How does a small protein grip a surface crowded with charged side chains that water already solvates well? That is the problem posed by this site on inosine/xanthosine triphosphatase from Marinococcus, where acids and bases lie among a few nonpolar groups on helices and loops.

The target sequence: MKKALVGSKNPVKIEAVRQVLYPEFSVSGTAAASEVSDQPFSDVETREGAVNRARHVQKRADIGIGLEGGVQAEENDIYLVSWGALTDGTGTWTAGGARILLPEHIAAMLRDGVELKTAVDHYSQLTDTHQNEGAVGILTAGRVDRTALFHHVVSLLYGQWLHQTGRRF

The starting minibinder, 64 residues long: MTVAEFLEALRVKPLPGSDNAEPNERWRAERGLPSSAELLYRHMRRRGGLSEEEAVAVLRRMYA

A model of the two together, with the target as the first chain:
Amino acid sequence: MKKALVGSKNPVKIEAVRQVLYPEFSVSGTAAASEVSDQPFSDVETREGAVNRARHVQKRADIGIGLEGGVQAEENDIYLVSWGALTDGTGTWTAGGARILLPEHIAAMLRDGVELKTAVDHYSQLTDTHQNEGAVGILTAGRVDRTALFHHVVSLLYGQWLHQTGRRF
Amino acid sequence: MTVAEFLEALRVKPLPGSDNAEPNERWRAERGLPSSAELLYRHMRRRGGLSEEEAVAVLRRMYA
């Protein structure tokens, strides 16, 4: 049985990976540092965090996977973004997920340097919404949860890996 | 305790749904930067119009 490690203990990220990779891989998670700045305001920093997590955990597995949330500022708007990375030790693949415009209330907090999780937690209290769904669940009225968001990213990563390594079977 | 002492104590306290304090709080502390809790406090005071007591109450509830 091949082994995949996710560079996170977050059960939402682990479950998203398991849904895509099981049964070809056993899937578990372990803590890994992103090694990016504390306020990633770009796709580049978010993707770099995902790559760092994937590479850290791959050393103890057949493949390592990193999933990272962040933001990207575009003019006066700030978007929630996500990135993933998959490495097998010889190659590394990345994929970007969906983008969601952040409400001005959250964006204003981020411009003041408030970290994303803190800003989202405050926003959820103001709107009396469920915190366990994360920002994407709150912002989509529950139509998209974090598992679904990351499931798409992982599907892109795994598909790229299968295609480029010839493992379609 | 002062508001400053209260805010500093939150640096090591995890938000609900988290096992540890924010991952970047150690990085901020090493550089002498304000905590995320302090930055939210400032935001609520400056942009939200909340009194000191109101902003503290919000933070107490968030970190409960």
């Amino acid at each position: 049985m091949k082994k995949a490690l996710v560079g996170s203990k977050n059960p939402v990220k682990i479950e998203a990976v398991r849904q895509v990779l099981y049964p070809e891989f056993s899937v578990s998670g372990t803590a890994a540092a992103s090694e990016v700045s504390d306020q990633p305001f770009s796709d580049v920093e978010t993707r770099e965090g995902a790559v760092n997590r994937a590479r850290h955990v791959q050393k103890r597995a057949d493949i390592g996977i990193g999933l990272e949330g962040g933001v990207q500022a575009e003019e006066n708007d700030i978007y929630l973004v996500s990135w993933g990375a998959l490495t097998d030790g010889t190659g590394t693949w990345t994929a970007g997920g969906a983008r969601i415009l952040l409400p001005e209330h959250i964006a204003a907090m981020l411009r003041d340097g408030v970290e994303l999780k803190t800003a989202v937690d405050h926003y959820s209290q103001l709107t009396d919404t469920h915190q366990n769904e994360g920002a994407v669940g709150i912002l989509t009225a529950g139509r998209v949860d974090r598992t679904a968001l990351f499931h798409h990213v992982v599907s892109l990563l795994y598909g790229q890996w299968l295609h480029q390594t010839g493992r379609r079977f | 305790m002062t508001v400053a002492e209260f805010l500093e104590a939150l640096r090591v306290k995890p938000l609900p749904g988290s096992d540890n304090a924010e991952p970047n709080e150690r990085w901020r502390a090493e550089r002498g930067l304000p905590s995320s809790a302090e930055l939210l406090y400032r935001h609520m005071r400056r942009r939200g119009g909340l009194s000191e007591e109101e902003a503290v109450a919000v933070l107490r509830r968030m970190y409960a």

Every structure here is predicted, and every verdict on binding is computed from the modelled interface rather than measured. Each round changes binder residues in the baseline, the best design so far.

## Round 1

We begin with Pro16→Trp, Ser18→Asp and Leu39→Gly. The first two positions lie in a loop that grazes target Lys117, while Leu39, in helix 3, rests on target Gly113 and Val114.

The combination is predicted to be severely damaging, and no reliable complex emerges. Glycine may both remove packing and loosen the helix, though any of the three changes could be responsible.

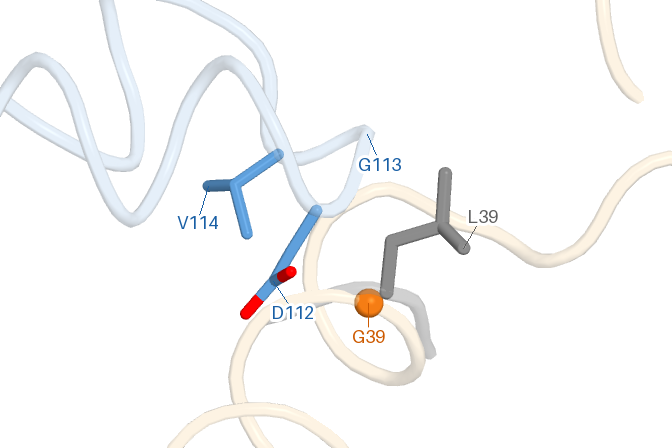
Leu39→Gly beside target Asp112, Gly113 and Val114, with the old side chain gray, the new one orange and target residues blue. These views use one predicted model apiece and draw its polar contacts as dashes; a bond that most other predictions lack is treated as absent in the text.

## Round 2

Next come Leu15→Glu, Leu40→Phe and His43→Phe. Loop residue Leu15 touches target Lys117 and Thr118. In helix 3, Leu40 nestles among target Met109, Val114, Thr118 and His122, and His43 meets target Ala108 and Met109 while hydrogen-bonding to Asp112.

This ranks far worse, with no dependable placement. Crowding at 40 or charge at 15 might be to blame.

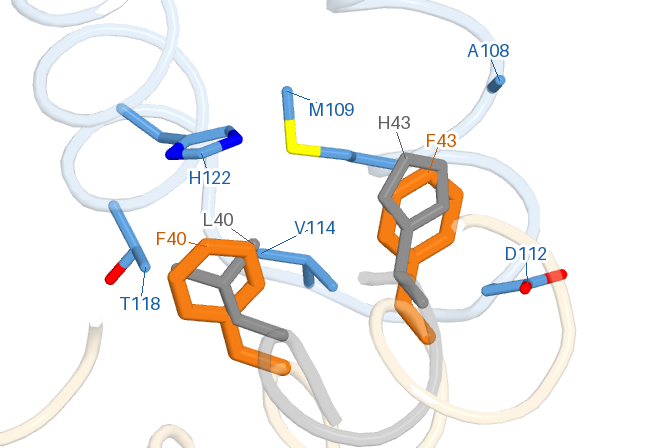
Leu40→Phe and His43→Phe near target Met109, Asp112, Val114 and His122.

## Round 3

Now consider Trp27→Arg and Ser36→Asp. Trp27, in helix 2, only brushes target Asp38. Ser36, in helix 3, hydrogen-bonds to the target's Glu115 backbone and Thr118.

The pair is predicted to be beneficial and becomes the baseline. Arg27 forms a salt bridge with target Asp38. Asp36 keeps both hydrogen bonds and adds packing against both partners, despite Glu115's like charge, while Leu15 leaves target Lys117. Either charge pairing or snugger packing could supply the gain.

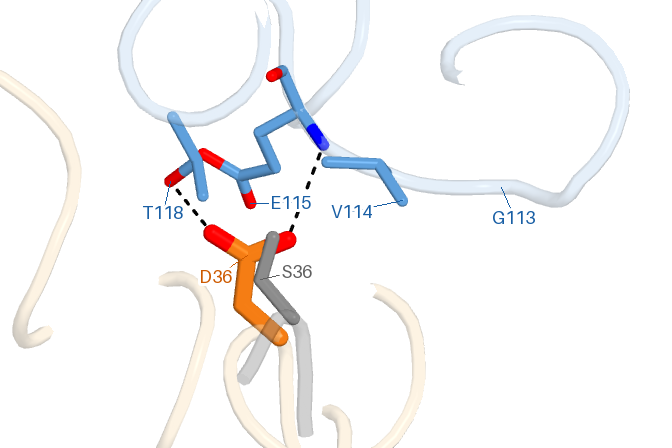
Ser36→Asp beside target Glu115 and Thr118.

## Round 4

Pro16→Tyr alters a loop residue whose backbone now hydrogen-bonds to target Lys117.

The change is predicted to be neutral, so proline stays. The bond persists, presumably because it needs no particular side chain.

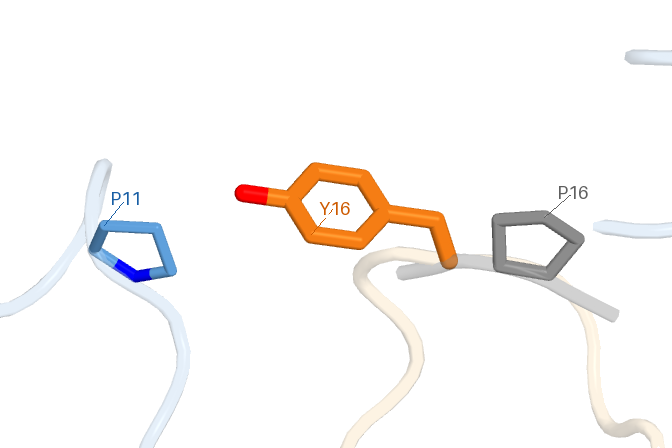
Pro16→Tyr near target Pro11.

## Round 5

Here we have Gly17→Ser, Arg28→Pro and Arg61→His. Arg28, in helix 2, forms a salt bridge with target Glu115. Gly17 in the loop and Arg61 in helix 4 skim target Lys117 and Gln125, respectively.

By the model, this variant is far less likely to bind, and its position is uncertain. Proline is a plausible culprit, since it carries no charge and disrupts helices.

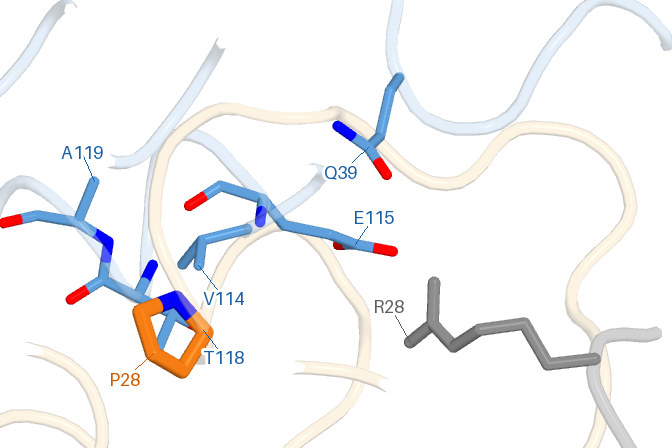
Arg28→Pro, overlaid on the earlier design's pose, near target Gln39 and Glu115.

## Round 6

Leu40→Ala, on its own, shortens the side chain lying among target Met109, Val114, Thr118 and His122.

It is predicted to be strongly deleterious, leaving no convincing complex. A methyl group probably cannot cover this largely nonpolar patch.

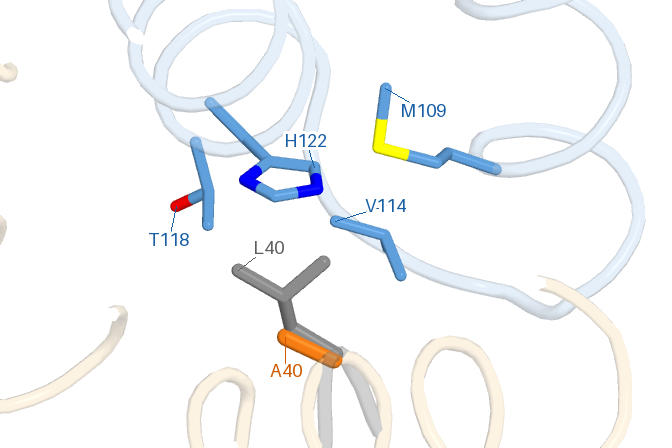
Leu40→Ala, superimposed on the earlier pose, with target Met109, Val114, Thr118 and His122.

## Round 7

Leu33→Glu changes a loop residue with no consistent target contact.

The variant ranks better and is carried forward. Glu33 finds no steady partner either, so the contacts do not explain the gain.

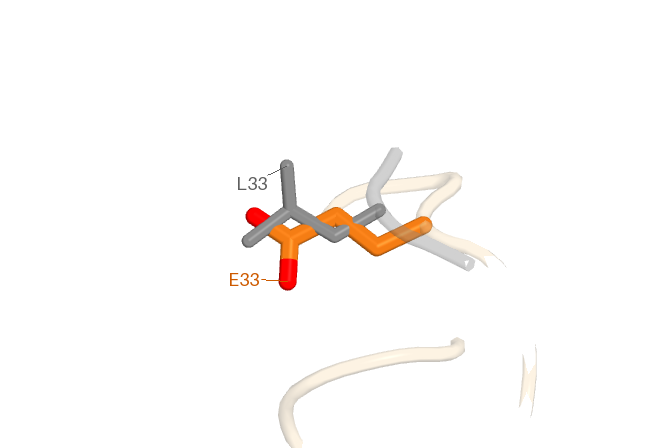
Leu33→Glu, with no target residue close enough to draw.

## Round 8

Take Asp19→Glu, Leu40→Thr and Met62→Asn together. Loop residue Asp19 pairs with target Lys13 and Arg53 and hydrogen-bonds to Ser8. Leu40 covers its patch, and Met62, in helix 4, lies along target Thr118, Asp121, His122 and Gln125.

Predicted binding diminishes sharply, and the model cannot place the binder reliably. Swapping two nonpolar side chains for shorter polar ones probably costs packing.

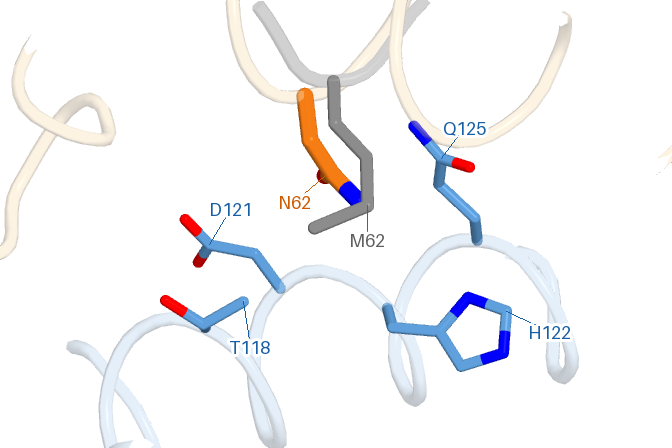
Met62→Asn, overlaid on the earlier pose, near target Asp121, His122 and Gln125.

## Round 9

His43→Thr replaces the ring that touches target Ala108 and Met109 and hydrogen-bonds to Asp112.

This ranks far worse. Thr43 retains the hydrogen bond and Met109 but loses Ala108, which binder Arg47 picks up. Leu40 also slips off target Met109. The hydrogen bond alone seems insufficient, and the ring's bulk may matter.

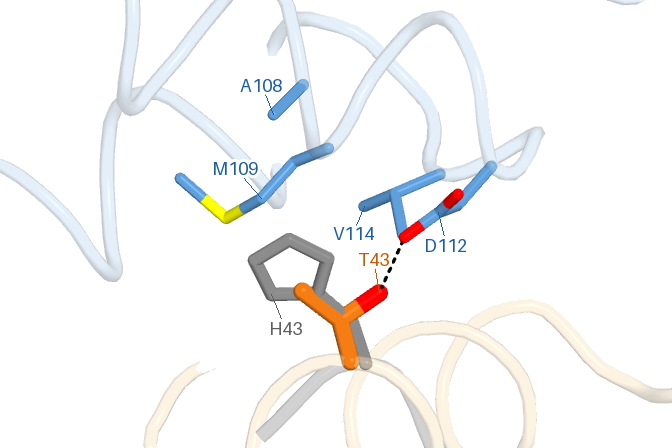
His43→Thr beside target Ala108, Met109 and Asp112.

## Round 10

Leu39→Trp comes with Met62→Gln. The leucine sits against target Gly113, and the methionine against the helix bearing target His122.

The pair is predicted to be highly damaging, with no trustworthy binding arrangement. Tryptophan may be too large so near the target's backbone, or glutamine too polar.

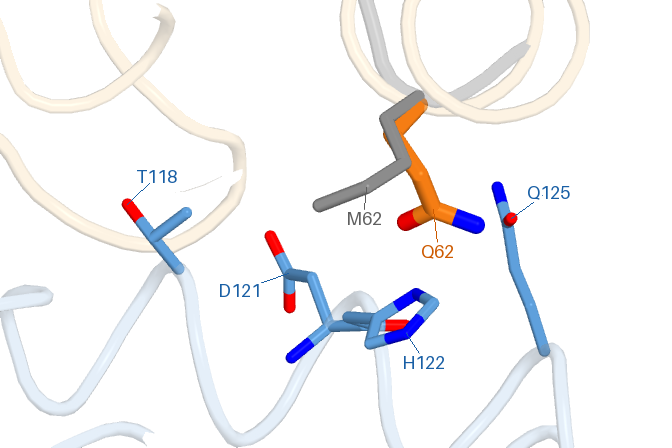
Met62→Gln, superimposed on the earlier pose, near target Thr118, Asp121 and His122.

## Round 11

Arg28→Glu, Asp36→Asn and Leu40→Ala involve, respectively, the salt bridge to target Glu115, the hydrogen bonds to target Glu115 and Thr118, and the nonpolar patch.

The result ranks far worse and yields no credible complex. Ala40 was already enough for a large loss, so we learn little about its companions, although Glu28 could repel target Glu115.

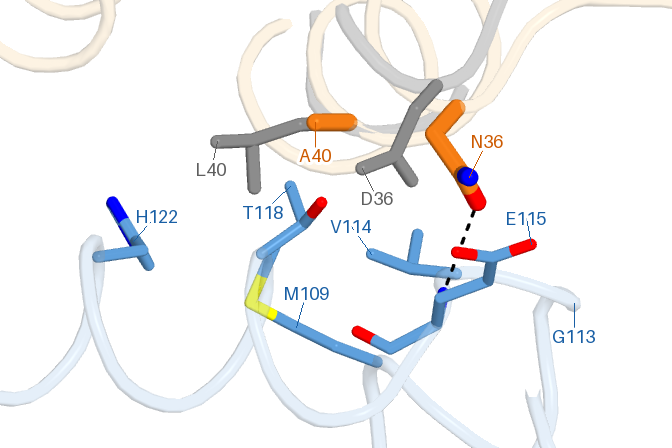
Asp36→Asn and Leu40→Ala near target Val114, Glu115, Thr118 and His122.

## Round 12

We turn to Arg27→Asp, Asp36→Tyr and Arg61→Leu. Arg27 pairs with target Asp38, Asp36 bonds to target Glu115 and Thr118, and Arg61 scarcely reaches target Gln125.

Binding becomes much less likely, by the model, and no clear pose remains. Repulsion from target Asp38 and a bulky ring at 36 are both reasonable suspects.

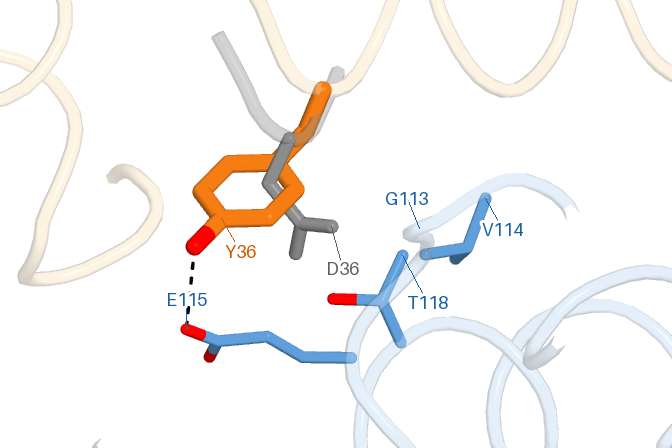
Asp36→Tyr beside target Val114, Glu115 and Thr118.

## Round 13

Ala37→Asp and Arg47→Lys both fall in helix 3. Ala37 has no regular target partner, whereas Arg47 lies against target Asp112 in a salt bridge.

Together they are predicted to be severely deleterious. With no reliable structure to inspect, contacts cannot tell us why.

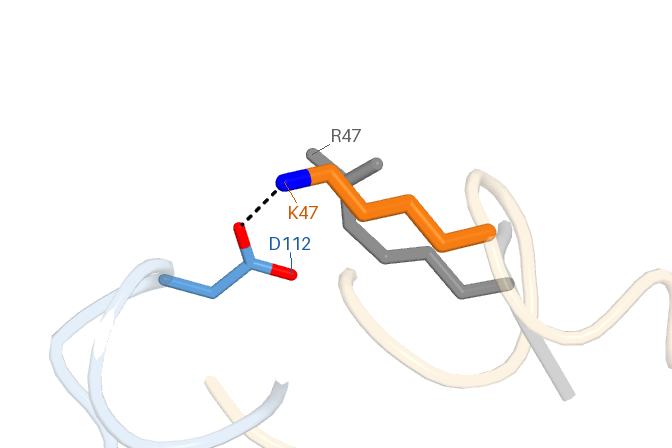
Arg47→Lys beside target Asp112.

## Round 14

Asp36→Phe changes only the residue that hydrogen-bonds to the target's Glu115 backbone and Thr118.

It is predicted to diminish binding greatly. The ring leans on target Val114 and Glu115, but both hydrogen bonds disappear. Nonpolar contact apparently cannot replace them.

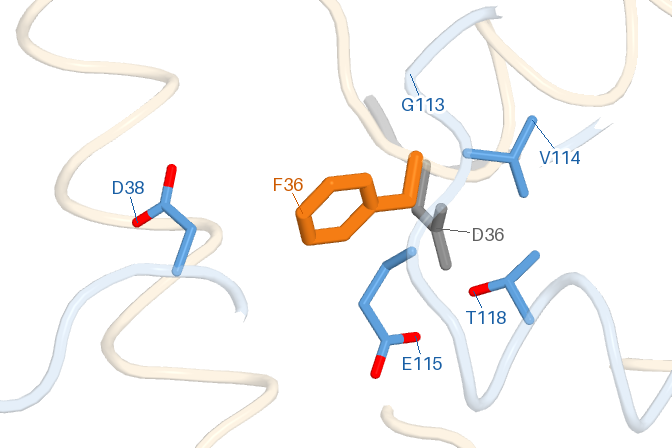
Asp36→Phe near target Val114, Glu115 and Thr118.

## Round 15

Asp36→Thr revisits that position, joined by His43→Phe at the residue bonded to target Asp112.

The variant ranks worse. Thr36 keeps both hydrogen bonds, perhaps explaining a milder loss than with Phe36. Phe43 gives up its hydrogen bond but spreads over target His105, Ala108, Met109 and Asp112. Farther away, binder Asp19 loses target Ser8 and Lys13. We cannot assign the cost to either change.

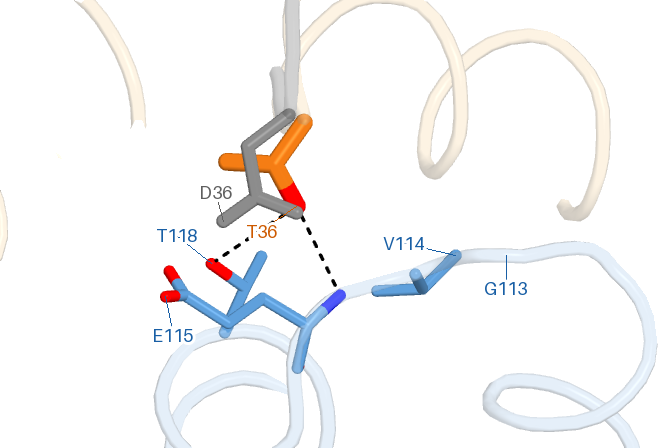
Asp36→Thr beside target Glu115 and Thr118.

## Round 16

Leu39→Pro replaces the helix 3 residue resting on target Gly113.

The change is predicted to be very damaging. Pro39 still touches target Gly113 and adds Val114, while binder Asn24 loses its bond to the target's Asp38 backbone. Since local contact survives, helix distortion is a likely cause.

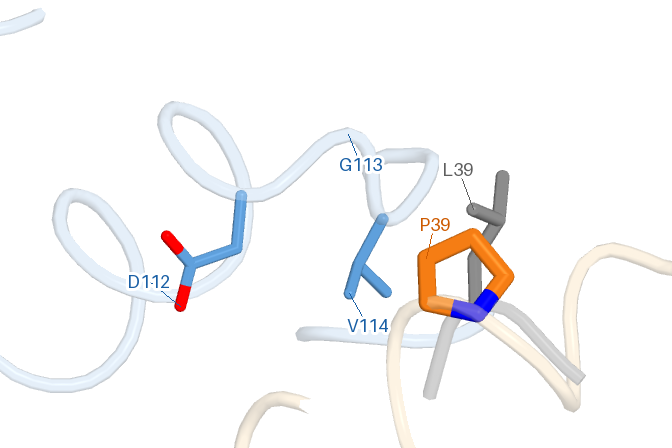
Leu39→Pro near target Gly113 and Val114.

## Round 17

Met44→Ser and Met62→Leu alter two methionines, in helices 3 and 4, that both touch target His122.

This design is less likely to bind, by the model. Ser44 makes no lasting contact, and Leu62 keeps target Asp121 and His122 but loses Thr118 and Gln125. Binder Val58 now meets that histidine, yet the methionines' reach may be hard to replace.

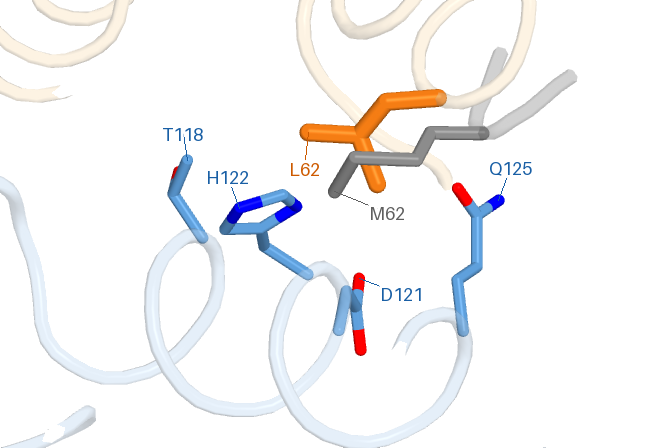
Met62→Leu near target Thr118, Asp121, His122 and Gln125.

## Round 18

Pro16→Ala, Arg27→Lys and Arg47→Lys concern the backbone bond to target Lys117 and the salt bridges to target Asp38 and Asp112.

The set is predicted to be tolerated, ranking about level, and the baseline stands. Ala16 and Lys47 preserve their interactions, while Lys27 hardly reaches Asp38, suggesting that bridge is dispensable. Tolerance of Lys47 also points toward Asp37 as the trouble in round 13.

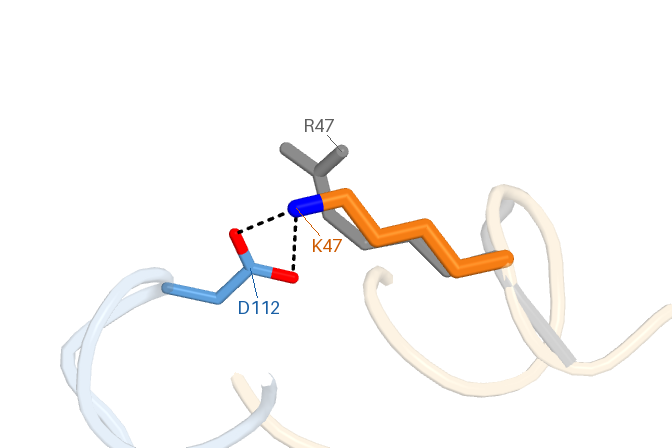
Arg47→Lys next to target Asp112.

## Round 19

Now we combine Leu15→Tyr, His43→Phe and Gly48→Glu. Leu15 touches target Thr118, His43 meets target Ala108, Met109 and Asp112, and Gly48, in helix 3, has no stable partner.

The trio is predicted to boost binding and is kept. Tyr15 lies against target Lys117, Thr118 and Asp121, hydrogen-bonding to the last. Phe43 again trades its hydrogen bond for broader packing, and Glu48 hydrogen-bonds to target His105 and His122. These additions probably outweigh some packing lost by Leu40 and Arg47, though no single change can claim the credit.

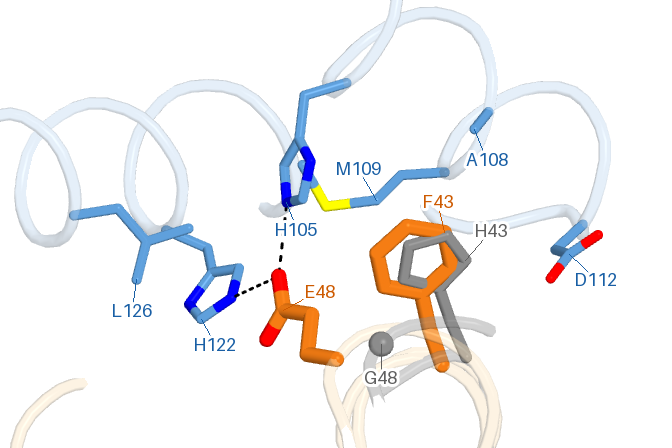
His43→Phe and Gly48→Glu near target His105, Met109, Asp112 and His122.

## What the predictions favor

The best design overall ranks far better than the start and carries Leu15→Tyr, Trp27→Arg, Leu33→Glu, Ser36→Asp, His43→Phe and Gly48→Glu.

Its sequence: MTVAEFLEALRVKPYPGSDNAEPNERRRAERGEPSDAELLYRFMRRREGLSEEEAVAVLRRMYA

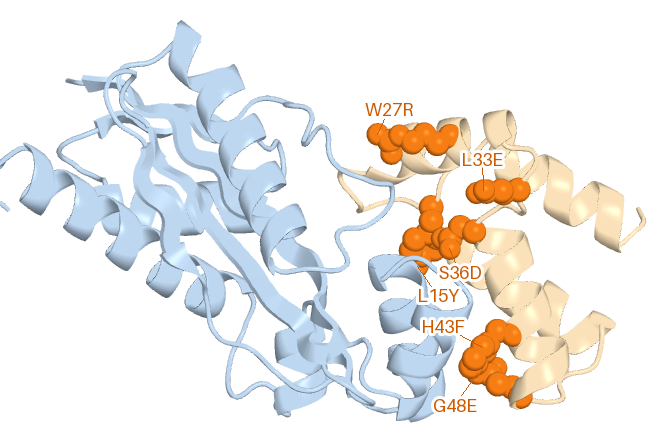
The final complex, with the target pale blue, the binder pale orange and side chains that differ from the start as orange spheres.

The predictions favor an interface built on binder helix 3, where single changes give the clearest evidence: a short hydrogen-bonding residue such as aspartate at 36, leucines at 39 and 40, and a ring at 43. Combined changes suggest keeping long nonpolar side chains at 44 and 62, against target His122, and support Tyr15 and Glu48 alongside Phe43.

Around that core, the modelled binder matches charges, with Asp19 facing target Lys13 and Arg53, Arg28 facing target Glu115, and arginine or lysine at 47 facing target Asp112. Binder position 16 is permissive, and 27 accepts lysine. The predictions argue against proline in the contacting helices, shrinking 40 or 43, an aromatic ring at 36 and, less certainly, aspartate at 37.